# Side-Chain Swaps in a Nanobody Against Archaeal Glycine Cleavage System Protein H

The target, glycine cleavage system protein H from Archaea: MDEDIMEFQIAHNRKYSKEHVWYQEKDDRLHIGISDFLAEDLGEILRVILRQAENEIDEEENMFSIWTSDEKLTFPCPFSGMIEEVNGEVEINPELVNESPYDLGWIMIITPHELDMENLLDADEYVEYLAEL

The starting nanobody: QVQLQESGGGLVQAGGSLRLSCAASGTTVSTRPMGWYRQAPGKERELVAGIFTDGGTLYADSVKSRFTISRDNAKNTVYLQMNSLKPEDTAVYYCAAESPDYPGDDYWGQGTQVTVSS

Co-folded model of the target and the binder:
């Protein structure tokens, strides 16, 4: 994460977790995906397994999993809420997450029961966090 | 209740073959992602192979071309055919089924030991 490879993008209109998940508030809903940093670090994403829309999700329940040839990562939800939409295009074409992590590679939209983004990092704080890795 | 039972492990000479089986009850192997994982002493558990509901498969680079994951839906069983075994393949092998309601939450078997001697 130094002068060798700093070729990933940071979107400045959303917040990030230390697990590299971004959250963007729109119309009382949270749009969710993974950062370009994580997508680059993982390399080729082979499968994204999504929890179905129109289901309640509780804190610490997994929102999705990502499979690569080397590993499977799981992403627990940091709050409770209603899963409103999931991006079926990333199930069909998971490379969208690598190619367009902030736009076409979005993963799901959740209406939180209680919106609390206190523990999330803004873009500048996330950049500082990445520098410490 | 979901239960997974691995079998087929054992001691084998390098270059040999083993076939692991994972018999499932309380779930249907064709309706969820299934995976084989392994854990060598002192190491983290690692993904070896996966098979998905559409029949697609994936393999860790270290086992690609040597191992084959498959499933028999009539027997509700997933297999791992392991050929050209190396001492580095020595590990406890676990079968896992991903929860249909909670992606990434897995049900795990107890594991079966594979030991590859030089």
């Amino acid at each position: 994460m130094d002068e060798d490879i700093m070729e990933f993008q940071i979107a400045h209109n959303r917040k990030y977790s230390k697990e590299h998940v971004w959250y963007q508030e729109k119309d009382d809903r949270l749009h969710i995906g993974i950062s370009d940093f994580l997508a680059e670090d993982l390399g080729e994403i082979l499968r994204v397994i999504l929890r179905q829309a129109e289901n309640e999700i509780d804190e610490e329940e997994n929102m999705f999993s990502i499979w690569t040839s080397d590993e499977k990562l799981t992403f627990p939800c940091p709050f409770s809420g209603m899963i409103e939409e999931v991006n079926g295009e990333v199930e069909i074409n998971p490379e969208l997450v690598n190619e367009s992590p902030y736009d076409l590679g979005w993963i799901m939209i959740i209406t939180p029961h209680e919106l609390d983004m206190e523990n999330l990092l803004d873009a500048d704080e996330y950049v500082e966090y990445l520098a410490e890795l | 209740q979901v239960q997974l039972q691995e079998s087929g492990g054992g001691l084998v000479q390098a270059g040999g073959s083993l076939r692991l089986s994972c018999a499932a009850s309380g779930t249907t192997v064709s309706t969820r992602p299934m995976g084989w994982y392994r854990q060598a002493p002192g190491k983290e558990r690692e993904l070896v192979a996966g098979i998905f509901t559409d029949g697609g498969t994936l393999y860790a680079d270290s086992v690609k071309s040597r191992f084959t994951i498959s499933r028999d839906n009539a027997k509700n069983t997933v297999y791992l055919q392991m050929n050209s075994l190396k001492p580095e393949d020595t590990a406890v092998y676990y079968c896992a089924a991903e929860s249909p309601d909670y992606p990434g939450d897995d049900y795990w078997g107890q594991g079966t030991q594979v030991t590859v001697s030089s």

The site lay on target strands carrying L46, R47, I49, L50, F64, S65, W67 and K72, together with loops carrying R51, N62 and T68 to E71. Residues are numbered sequentially along each chain, not by an antibody scheme.

In the starting model, the binder's P33 (CDR1), F52 and L58 (CDR2) and L47 (framework) covered a largely hydrophobic patch around target L46, I49 and W67. From CDR3, P103 rested on target I49, L50, R51 and F64. Salt bridges joined binder D54 to target R47, and binder E98 and D106 to target K72.

Every structure and outcome here came from a prediction model, so effects on binding are plausible estimates, not measurements. Each candidate carried one swap in the binder and was compared with the current lead, initially the starting nanobody.

## 1. D105Y

The CDR3 swap D105Y ranked worse than the starting design. Aspartate had formed a hydrogen bond with target N62, whereas tyrosine left the model without a reliable binding pose. A bulky ring may have been a poor substitute for a short polar group beside this loop.

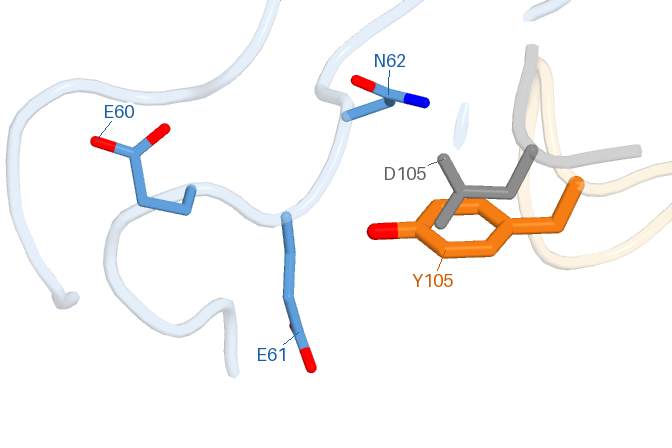
D105Y, with the old side chain in gray, the new one in orange, and target E60, E61 and N62 in blue. Here and below, any dashes link polar atoms that lie close in one sampled model; a bond that most other predictions lack is treated as absent in the text.

## 2. L58F

L58F, in CDR2, was computed to be strongly unfavorable. Leucine had nestled against target L46 and W67, but with phenylalanine the complex could not be placed with confidence. Both side chains are hydrophobic, so the likelier difficulty was the size and shape of the ring.

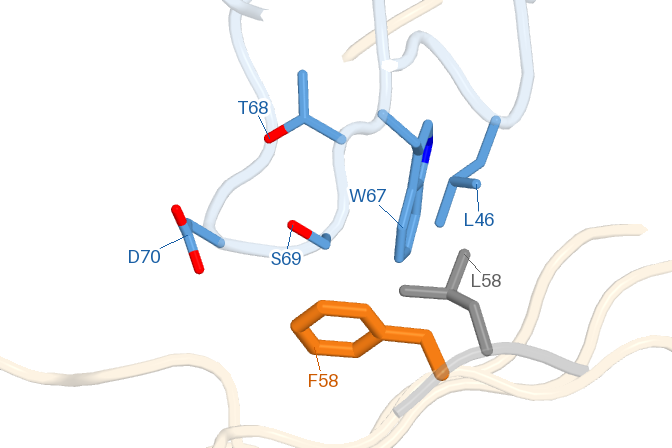
L58F beside target L46, W67, T68, S69 and D70.

## 3. Y59L

Y59L, also in CDR2, was superior by the score and became the current lead. Tyrosine had only grazed target S69, and leucine did the same. These contacts did not explain the gain.

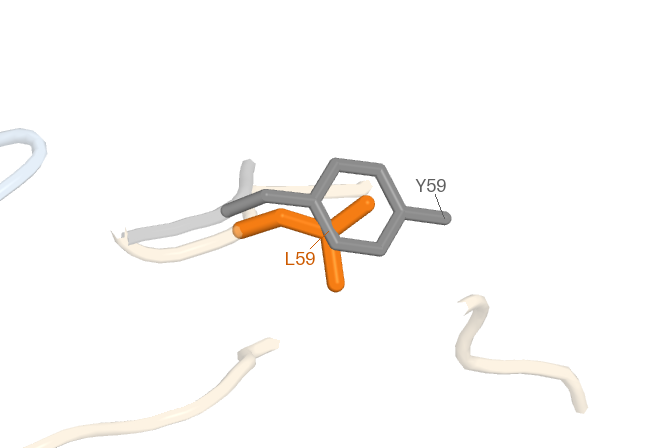
Y59L, with no target residue near enough to be drawn.

## 4. P33A

In CDR1, P33A ranked worse than the current lead. Proline had lain against target I49, while alanine touched W67 instead. A lone methyl group probably covered this hydrophobic surface less well than the proline ring.

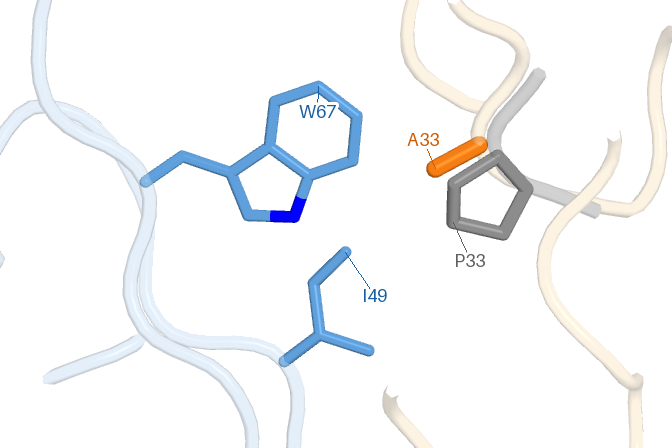
P33A with target I49 and W67.

## 5. G56K

The CDR2 swap G56K was computed to be unfavorable. Glycine had made only glancing contact with target R47, and lysine brought a positive charge close to that arginine, suggesting repulsion.

Other contacts shifted too. Binder P33 moved from target I49 to W67, binder E98 gained packing on I49, and the backbone of binder G104 lost a hydrogen bond to target N62.

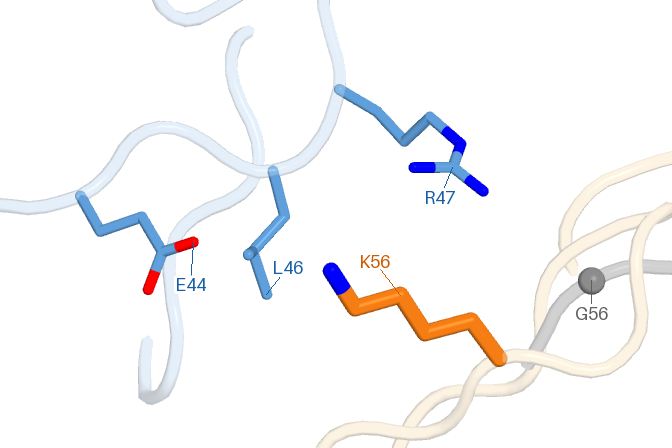
G56K near target E44, L46 and R47.

## 6. R32P

R32P, in CDR1, ranked about level with the current lead and was not carried forward. Neither arginine nor proline made lasting contact with the target, which may explain why so large a chemical change mattered so little.

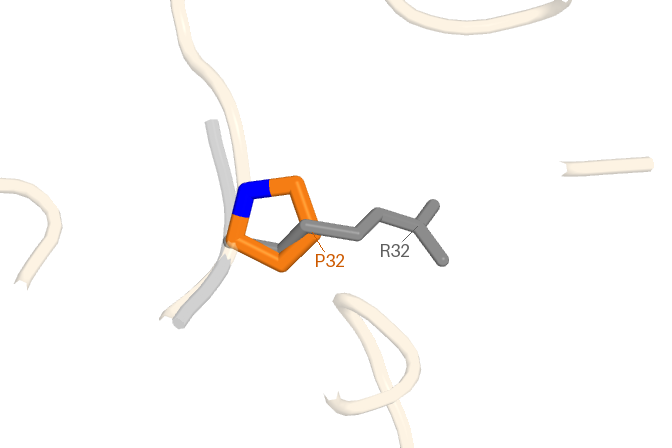
R32P, with no target residue close enough to appear.

## 7. D101H

The candidate bearing D101H in CDR3 was inferior by the score. Aspartate had been linked to target R51 by a hydrogen bond involving the backbone, whereas histidine leaned on target Q52. Binder P103 gained contact with target S65, but binder G104 lost its bond to N62. The new packing apparently did not repay the lost hydrogen bonds.

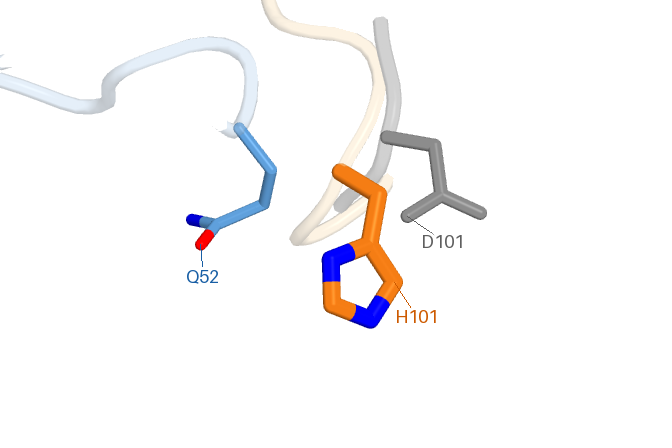
D101H next to target Q52.

## 8. D106G

D106G, in CDR3, ranked far worse. Aspartate had formed a salt bridge with target K72, while glycine had no stable contact at all. The bond from binder G104 to target N62 also disappeared. Losing the charge pair was the likely cause, perhaps compounded by a looser loop.

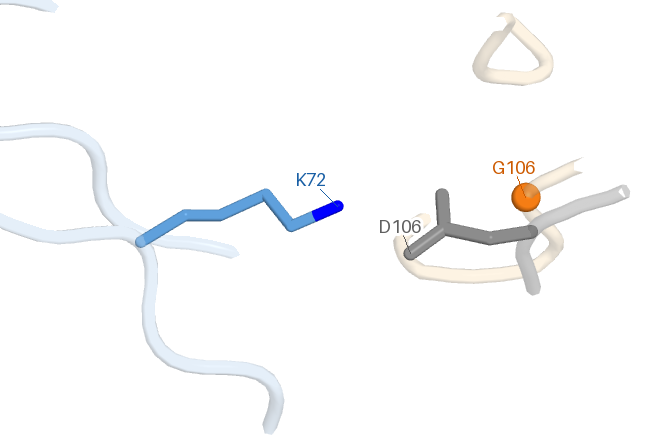
D106G and target K72.

## 9. L58Y

The CDR2 candidate L58Y was greatly inferior by the score. Leucine's packing against target L46 and W67 gave way to an uncertain pose, as it had with phenylalanine. Two aromatic residues with the same result suggested that this position had little room for a large, flat ring.

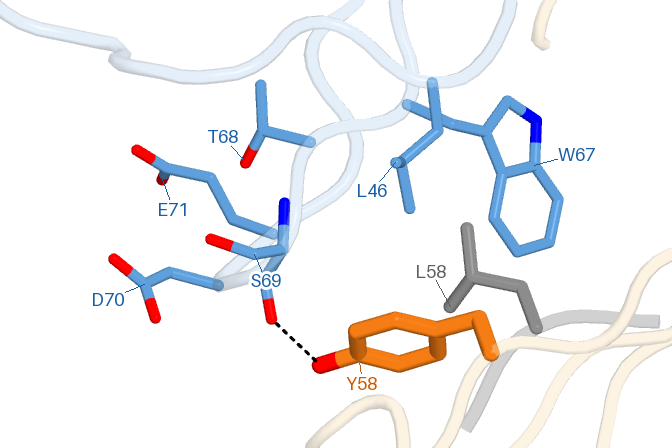
L58Y among target L46, W67, T68, S69, D70 and E71.

## 10. D106N

In CDR3, D106N was computed to be highly unfavorable. Where aspartate had paired with target K72, asparagine yielded no dependable pose. Asparagine is nearly the same size and can still form hydrogen bonds, but it is neutral. Taken with D106G, this pointed to the negative charge as the feature that mattered.

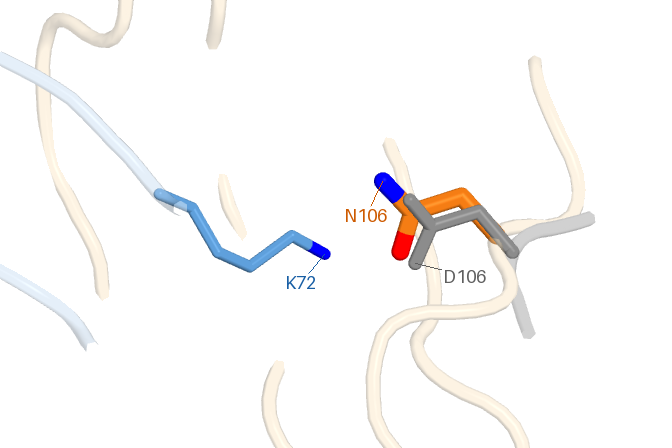
D106N with target K72.

## 11. P100N

P100N, in CDR3, ranked better and joined Y59L in the current lead. Proline had just brushed target L50, whereas asparagine packed against target R51. Binder G104 also gained a hydrogen bond between its backbone and that of target E60.

In exchange, binder Y102 lost its packing on R51, and binder P103 its packing on target I49 and L50. Removing proline's backbone constraint may have let the loop settle differently, though no single contact clearly accounted for the gain.

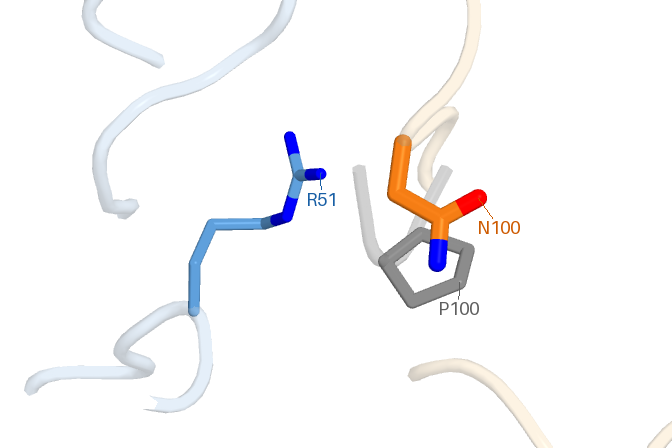
P100N beside target R51, with the old binder laid onto the new pose.

## 12. L58P

L58P, in CDR2, was computed to be favorable, giving a current lead with Y59L, P100N and L58P. Leucine by now packed only on target L46. Proline kept that contact and added S69.

Binder F52 shifted from target I49 to L46, binder E98 gained packing on I49, and binder D61 formed a backbone hydrogen bond with target D70. The bond between binder G104 and target E60 was lost. Compact proline may have allowed a close approach that the aromatic rings prevented, although those were tested in earlier leads.

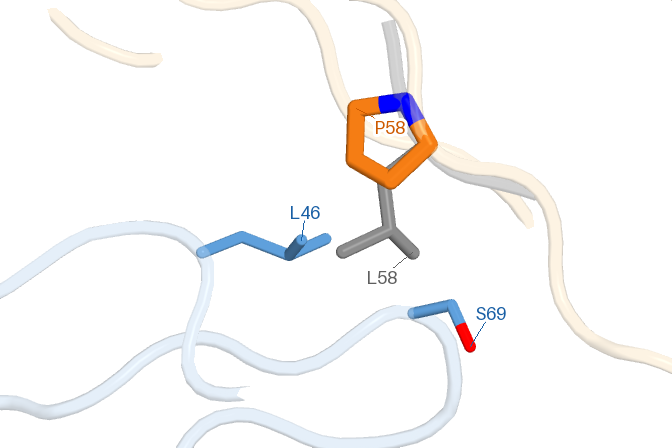
L58P with target L46 and S69, the old binder being overlaid on the new pose.

## 13. P33A

Applied to this lead, the CDR1 swap P33A was inferior by the score. Proline now spanned target I49 and W67, and alanine retained only W67. The same result in two backgrounds supported the inference that the ring was useful for reaching I49.

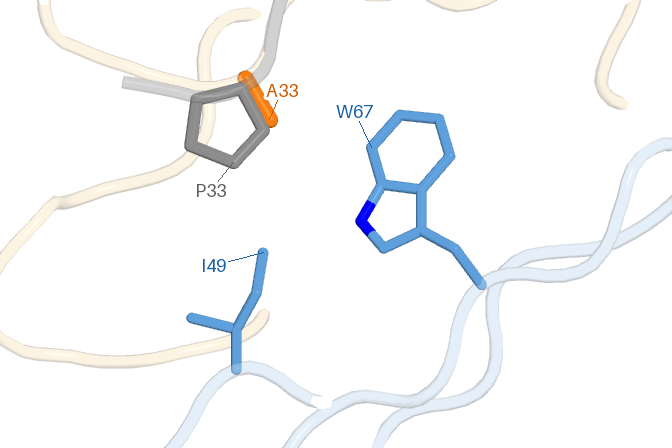
P33A beside target I49 and W67.

## 14. D105E

The CDR3 swap D105E was computed to be roughly neutral and was not adopted. Aspartate's hydrogen bond to target N62 dwindled to a faint contact with glutamate, while binder E98 gained packing on target K72. Since glutamate was tolerated and tyrosine was not, acidity or modest bulk may have mattered more here than that particular bond.

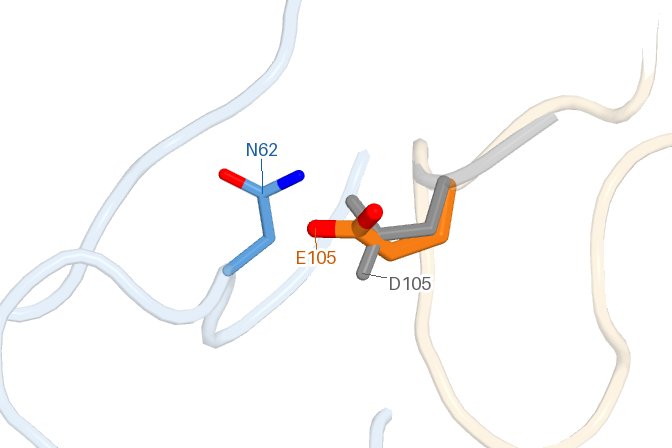
D105E and target N62.

## 15. G104L

With G104L in CDR3, the candidate ranked worse. Glycine had skimmed target N62, S65, K72 and T74, whereas leucine pressed against N62, T74 and P76. Elsewhere, packing was lost between binder F52 and target L46, binder P58 and target S69, and binder Y102 and target R51. The added bulk seemed to gain local contact at the cost of the wider fit.

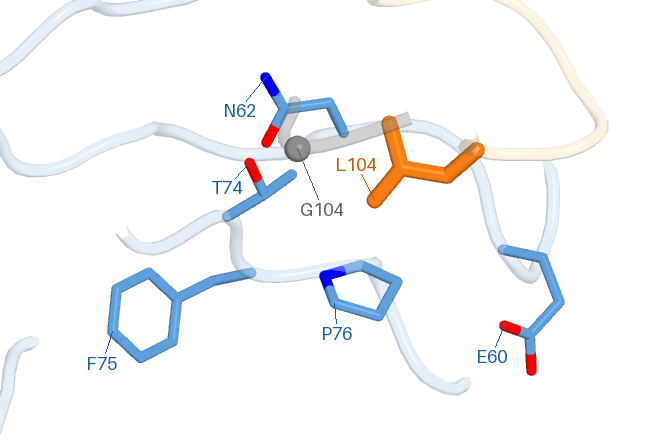
G104L near target E60, N62, T74, F75 and P76, with the old binder superimposed on the new pose.

## 16. S99E

S99E, in CDR3, was inferior by the score. Serine had no persistent contact, and glutamate only just reached target I49, while binder P103 gained packing on target S65. A charge beside a hydrophobic residue may have been costly, but the contacts gave no clear explanation.

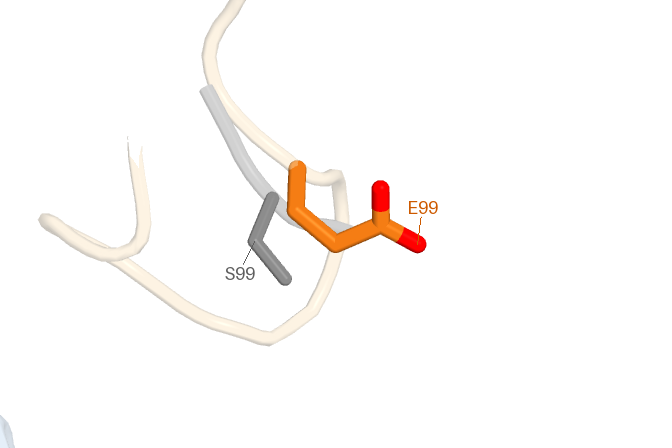
S99E, with no target residue within drawing range.

## The Final Design

The best design overall carried L58P, Y59L and P100N. It ranked far better than the starting nanobody, and its interface was predicted with confidence.

Its sequence: QVQLQESGGGLVQAGGSLRLSCAASGTTVSTRPMGWYRQAPGKERELVAGIFTDGGTPLADSVKSRFTISRDNAKNTVYLQMNSLKPEDTAVYYCAAESNDYPGDDYWGQGTQVTVSS

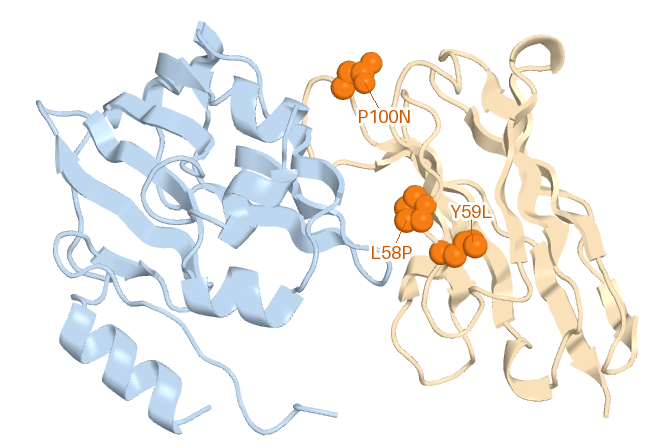
The whole final complex, with the target in pale blue, the binder in pale orange, and side chains that differ from the start as orange spheres.

## What This Target Wants from a Binder

The predictions favored close nonpolar packing over target L46, I49 and W67, supplied by binder P33, L47, F52 and P58. Proline was preferred to alanine at 33 and to leucine at 58. Binder P103 covered target I49, L50, R51 and F64 in the final model, although it, L47 and F52 were never varied.

Around that patch, the predictions favored acidic partners for the target's basic residues. The clearest case was binder D106 opposite target K72, while the salt bridges from binder E98 to K72 and binder D54 to target R47 were present but untested. In CDR3, the preferred residues were asparagine at 100, aspartate at 101, glycine at 104 and either acid at 105. Leucine at 59 helped for reasons the contacts did not reveal.

The binder changes predicted to be most damaging were an aromatic ring at 58 and loss of the charge at 106. The predictions also argued against lysine at 56 beside target R47, glutamate at 99, histidine at 101, and bulky residues such as leucine at 104 or tyrosine at 105.